Side-chain replacements in a minibinder against a Bacteroidota DNA-binding protein

The site on this target, a DNA-binding protein from Bacteroidota, posed a mixed chemical problem. It combined a strand with exposed backbone groups, hydrophobic helical surfaces, and charges of both signs. A partner had to cover the nonpolar surface without leaving polar groups stranded away from water. All structures and binding effects described here were computed, not measured.

Target sequence: MGKETICVIDRSDLVSMLSELYEGRFDGREVDSHTATQILGISKSTLDRWIDRNLIRVSNAGEKRVERKFDLAYLFSLDVRQIKQQYRMLNK

Starting minibinder, 91 residues: MSKVKRIIEKIKNFFKEVMKLGEFEIKVLKPVKVGEKTHIPFVAVAKDGKILGRLTLIIEDPIKSEEELEEVKQEAIKVVMGAMLIAKEEQ

A model of the two together, with the target as the first chain:
Amino acid sequence: MGKETICVIDRSDLVSMLSELYEGRFDGREVDSHTATQILGISKSTLDRWIDRNLIRVSNAGEKRVERKFDLAYLFSLDVRQIKQQYRMLNK
Amino acid sequence: MSKVKRIIEKIKNFFKEVMKLGEFEIKVLKPVKVGEKTHIPFVAVAKDGKILGRLTLIIEDPIKSEEELEEVKQEAIKVVMGAMLIAKEEQ
Repeated sequence: MGKETICVIDRSDLVSMLSELYEGRFDGREVDSHTATQILGISKSTLDRWIDRNLIRVSNAGEKRVERKFDLAYLFSLDVRQIKQQYRMLNK
Repeated sequence: MSKVKRIIEKIKNFFKEVMKLGEFEIKVLKPVKVGEKTHIPFVAVAKDGKILGRLTLIIEDPIKSEEELEEVKQEAIKVVMGAMLIAKEEQ
């Protein structure tokens, strides 16, 4: 069956863990689109649509023959719920 | 060691063990209410669809709305993915 792990936490633990993980660990790091979708919890098509509407910034924008890269710290700073609301407003 | 650091290490160790089994993607499954607690399951899935591991975050605080649940789910995804990325760098 493979590895199984269970963590019991409360809501404040989640907030504290985000703070602990963010403390300068992700500065200067970039990730590809696949990893970005996993971090944001969205599909690749959703990511593409949000980029097309300028709701998410690509760190190496402009080059057609270069894979898109995303600033890791930037991705962690995003409020996915707010972006979903912004996208809906733009498409009304 | 604080509770928060202990939990982060536990998640990192999960990923270190799964990485020994092969390449994988992390997928979050639909959260499940069990009593007043909420289970947020993650699965590590290999290219051939085999499940290499399961990681479950059990949130003790009652979650009272679908909006709150989605917020908690997004926070959980970021924690798990952040820990995974650090585990990969540590090898």

In the starting model, the binder's fourth strand paired with the target's strand around Thr5 to Ile9, and its two helices met the neighbouring surfaces. Each candidate was made from, and compared with, the best design so far, termed the baseline.

The first candidate, L85P in the binder's second helix, was predicted to impair binding. Proline still reached the target's Leu72, as leucine had, but binder Glu71 lost its salt bridge to target Arg11 and binder Val79 left target Leu21. Proline cannot donate a backbone hydrogen bond, so it may have disturbed the helix carrying these residues.

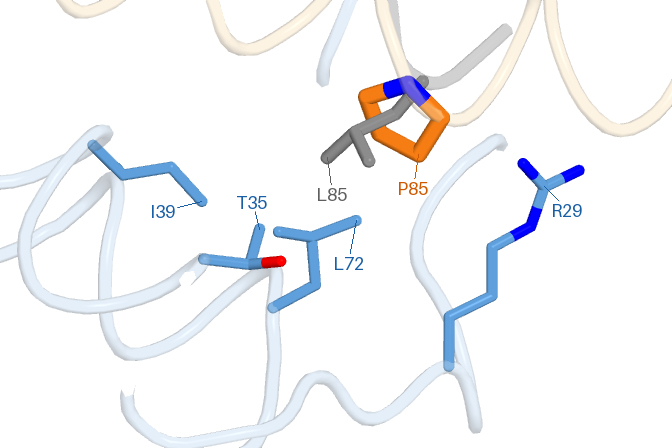
L85P near target Arg29, Thr35, Ile39 and Leu72, with the old side chain gray, the new one orange and target residues blue. Each close-up shows one of several predicted models, with close polar atoms joined by dashes; a bond that most other predictions lack is treated as absent in the text.

With E68D and M81V together, both in the second helix, predicted affinity rose, and this candidate became the baseline. The shorter Asp68 gave up the glutamate's salt bridge to target Arg11, while Val81 kept methionine's contacts with target Gln38 and Ile39. A compact side chain may have fitted there more easily, but this comparison could not divide the credit.

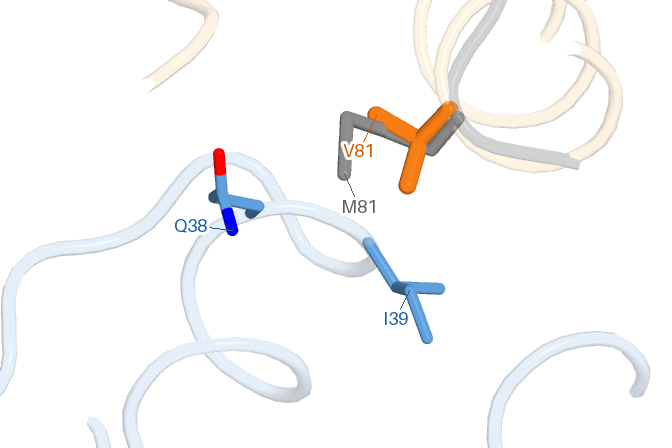
M81V beside target Gln38 and Ile39.

I26L, in the first strand, left predicted binding about the same and was not kept. Isoleucine had formed a backbone hydrogen bond with the target's Gln38, whereas leucine only grazed that residue. The bond seemed dispensable in this setting.

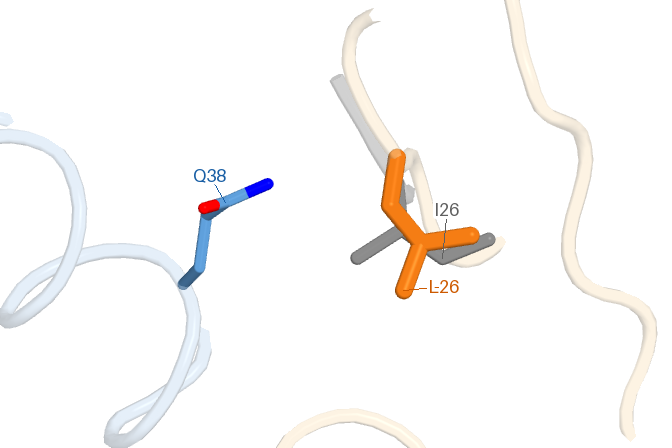
I26L beside target Gln38.

Q74K, in the second helix, made the binder far less likely to bind, by the model. Glutamine had rested against target Val80, but lysine found no stable partner. Binder Glu70 also lost target Arg81 and Lys84, and new contacts elsewhere did not compensate. A positive charge so close to this basic patch was plausibly unwelcome.

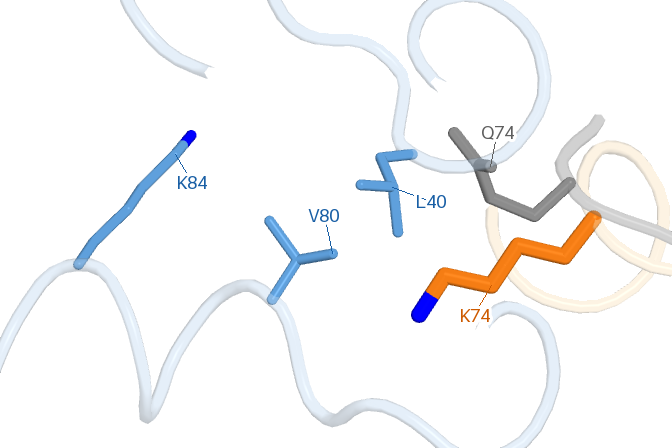
Q74K with target Leu40, Val80 and Lys84.

The modelled interaction was essentially unchanged by E70A, in the same helix. Alanine remained against target Arg81 but could not form the salt bridge to Lys84, while binder Gln74 gained a hydrogen bond to the backbone of target Val80. The salt bridge appeared expendable, and the baseline stood.

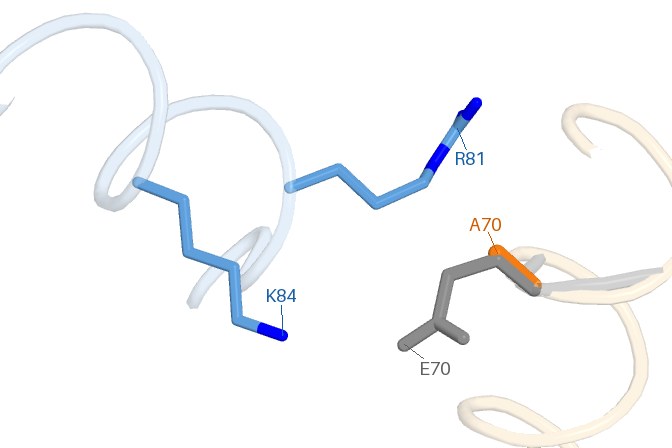
E70A with target Arg81 and Lys84.

K5R, in the first helix, likewise had no clear effect on predicted affinity and was set aside. Arginine reproduced lysine's contact and salt bridge with the target's Glu20, so either cation appeared to serve.

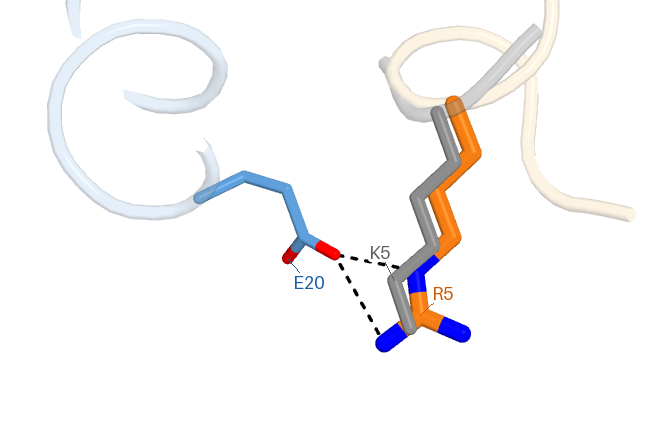
K5R beside target Glu20.

F14D, further along the first helix, was predicted to improve binding and joined the baseline. Phenylalanine had lain against target Lys3 and Thr5. Aspartate kept the Thr5 contact, added a hydrogen bond to it and formed a salt bridge with Lys3, although binder Lys10 lost its contacts with target Ile6 and Cys7. A carboxylate may have complemented these polar neighbours better than a ring.

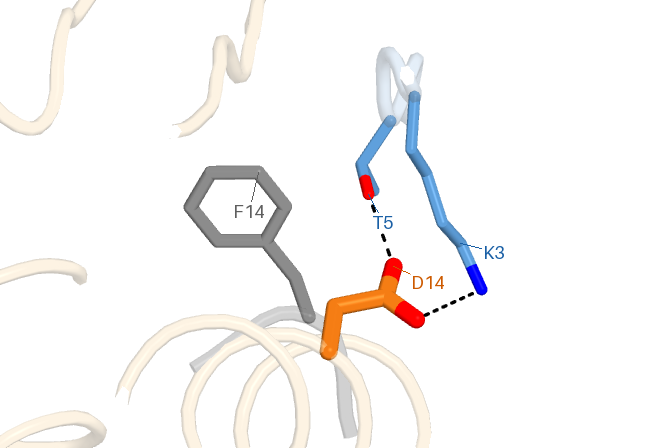
F14D with target Lys3 and Thr5.

Predicted affinity fell sharply with V81L in the second helix. Valine had touched both Gln38 and Ile39 of the target, whereas leucine retained only Ile39, and salt bridges to target Arg81 and Lys84 disappeared. Since methionine had also reached both residues, shape seemed to matter more than length, with leucine's branched end perhaps fitting poorly. Valine stayed.

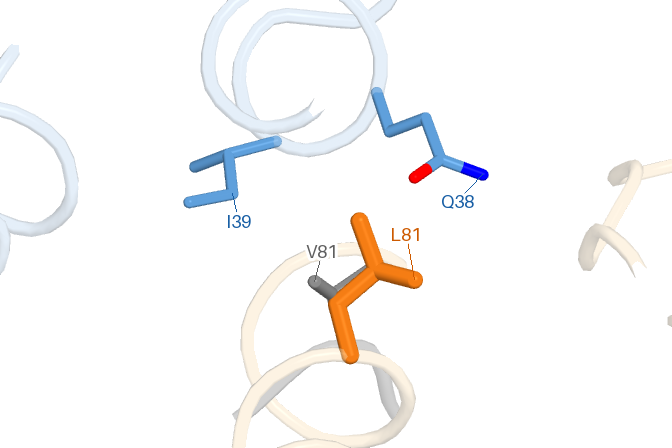
V81L beside target Gln38 and Ile39.

K3H, near the start of the first helix, made little difference to modelled binding and was not adopted. The binder's lysine had formed a salt bridge with target Asp13, and histidine offered a hydrogen bond instead. A polar partner was apparently sufficient.

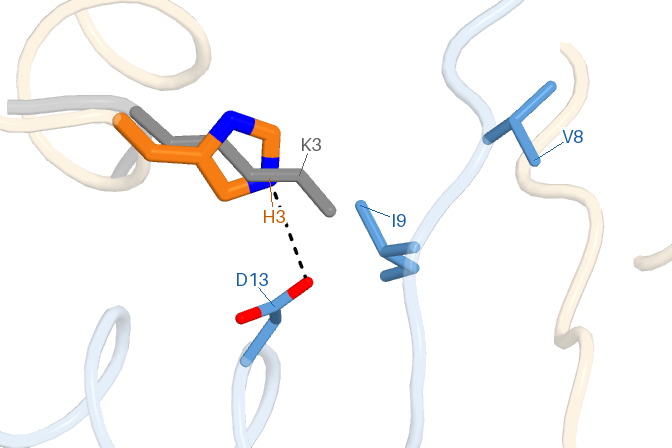
K3H with target Val8, Ile9 and Asp13.

The modelled interaction became much weaker with L57H in the fourth strand. Leucine had contacted target Cys7, and histidine touched both Cys7 and Ile9. Contacts along the first helix were rearranged, with binder Ile8 losing target Met17. The likely cost was placing a polar ring in hydrophobic surroundings, which the added contact did not repay.

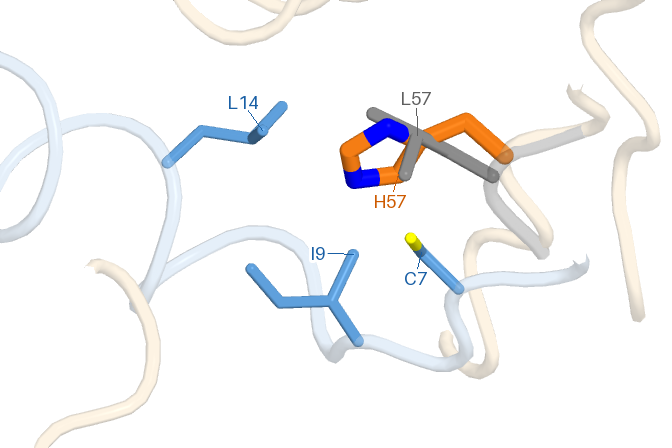
L57H with target Cys7, Ile9 and Leu14.

Combining E25D in the first strand with D68E in the second helix left the binder about as likely to bind, by the model. Asp25 exchanged glutamate's contacts with target His34 and Gln38 for a hydrogen bond to His34, and Glu68 recovered the salt bridge to target Arg11. These polar bonds brought no net advantage, and neither replacement was kept.

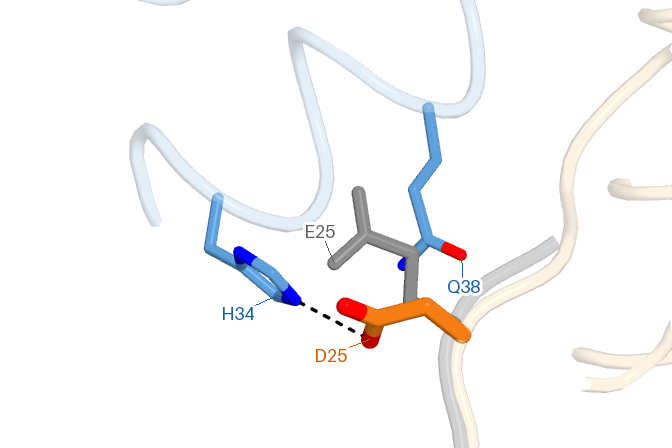
E25D with target His34 and Gln38.

I26V in the first strand, together with G82L in the second helix, was predicted to impair binding. Val26 preserved the backbone hydrogen bond to target Gln38. Glycine had scarcely met the target, whereas Leu82 pressed against its Leu21, Tyr22, Phe26 and Phe76, and binder Glu75 lost target Leu18. The added bulk may have propped the helix away, although neither replacement was tested alone.

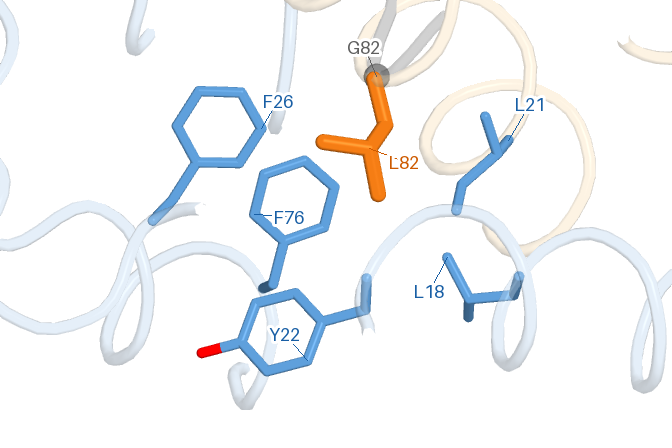
G82L among target Leu18, Leu21, Tyr22, Phe26 and Phe76.

Q74H, in the second helix, strengthened the modelled interaction and was carried forward. Histidine kept glutamine's contact with target Val80 and added a hydrogen bond to the backbone of target Leu40. Unlike lysine, a largely neutral ring could presumably supply this bond without bringing a full positive charge toward the target's Lys84.

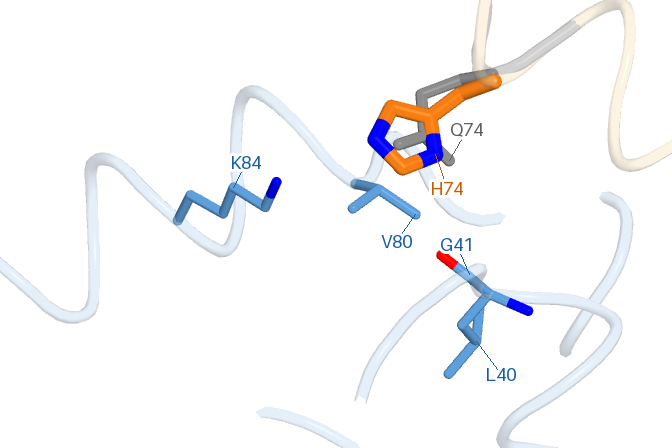
Q74H with target Leu40, Gly41, Val80 and Lys84.

Predicted affinity held roughly steady when V4P and D14F were combined in the first helix, so the baseline was retained. Pro4 kept valine's contacts with target Ser16 and Met17, and proline is often tolerated in a helix's opening turn. Phe14 lay against target Lys3 and Thr5, losing aspartate's hydrogen bond to Thr5 and its contact with Met1, while binder Lys10 regained target Ile6 and Cys7. Either the proline offset a loss, or aspartate's earlier advantage depended on context.

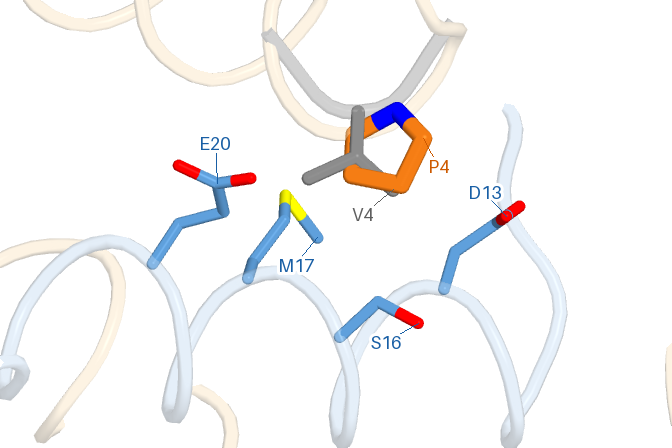
V4P with target Asp13, Ser16, Met17 and Glu20.

K78R, in the second helix, was predicted to impair binding severely. Lysine had lain along target Leu18 and Phe76 and donated hydrogen bonds to the backbones of Phe76 and Leu78. Arginine stayed against Phe76 and engaged Leu78, but lost Leu18 and the bond to Phe76. Its broad, flat tip probably could not match a site suited to lysine's compact amine.

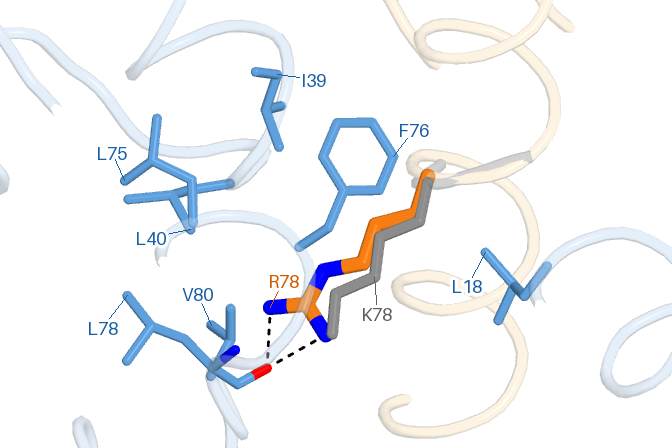
K78R with target Leu18, Phe76, Leu78 and their neighbours.

The binder was also much less likely to bind, by the model, with I59Q in the fourth strand. Isoleucine had nestled against target Ile9 and Leu14. Glutamine instead lay against and hydrogen bonded to target Arg11, and the whole binder shifted position. The loss of a hydrophobic anchor was the probable cause.

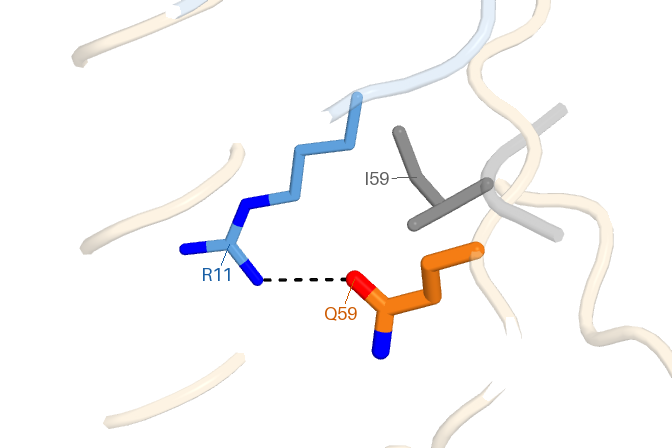
I59Q near target Arg11, with the old binder superimposed on the new pose.

D68E alone, in the second helix, produced no appreciable change in predicted affinity and was not retained. Aspartate had only brushed target Arg81, whereas glutamate restored the salt bridge to target Arg11. This indifference suggested that M81V had supplied the earlier paired gain, although the baseline had since changed.

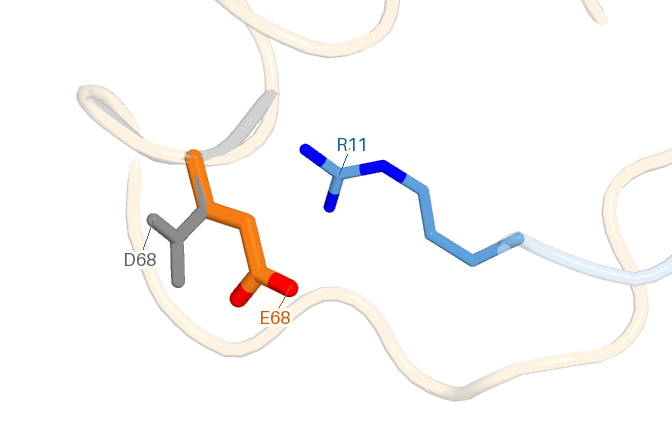
D68E beside target Arg11.

The modelled interaction weakened with K5R in the first helix and L85F in the second. Arg5 lost lysine's contact with target Glu20. Leu85 had touched target Thr35, Ile39 and Phe76, but phenylalanine kept only Thr35. Because K5R alone had been neutral in an earlier baseline, a poorly fitting aromatic ring was the likelier cause.

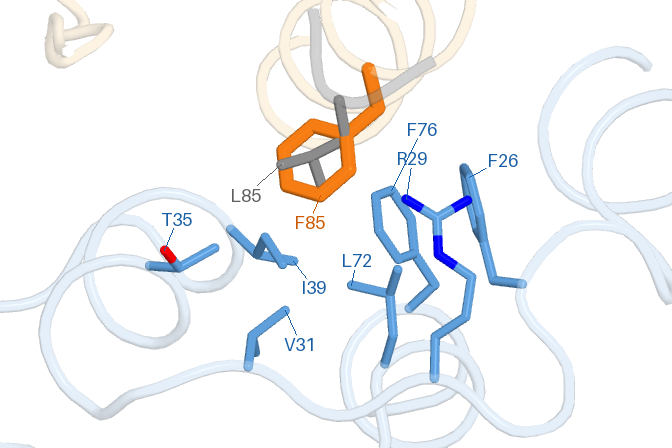
L85F with target Thr35, Ile39, Phe76 and their neighbours.

The best design overall carried F14D, E68D, M81V and Q74H. It was predicted to bind far better than the starting design, and its interface was modelled with confidence.

Final sequence: MSKVKRIIEKIKNDFKEVMKLGEFEIKVLKPVKVGEKTHIPFVAVAKDGKILGRLTLIIEDPIKSEEDLEEVKHEAIKVVVGAMLIAKEEQ

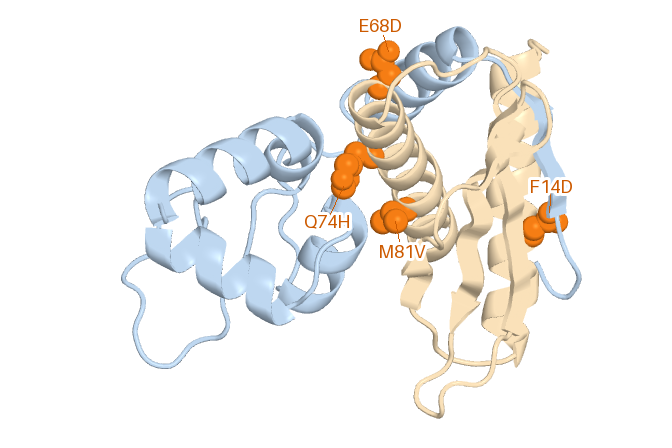
The final complex, with the target pale blue, the binder pale orange and side chains that differ from the start as orange spheres.

Taken together, the predictions favored a binder whose fourth strand paired with the target's backbone and presented aliphatic side chains: Leu57 toward target Cys7, and Ile59 toward target Ile9 and Leu14. In the second helix they favored neutral, hydrogen-bonding His74 between target Leu40 and Val80, Lys78 at the backbone of target Phe76 and Leu78, compact Val81 against target Gln38 and Ile39, and Leu85 against target Thr35, Ile39 and Phe76. With less certainty, they favored Asp14 beside target Thr5 and retaining Gly82. The individual salt bridges made by binder positions 3, 68 and 70 appeared optional. The changes to avoid were polar side chains at binder positions 57 and 59, lysine at 74, arginine at 78, leucine at 81, proline at 85, and probably added bulk at 82 or 85.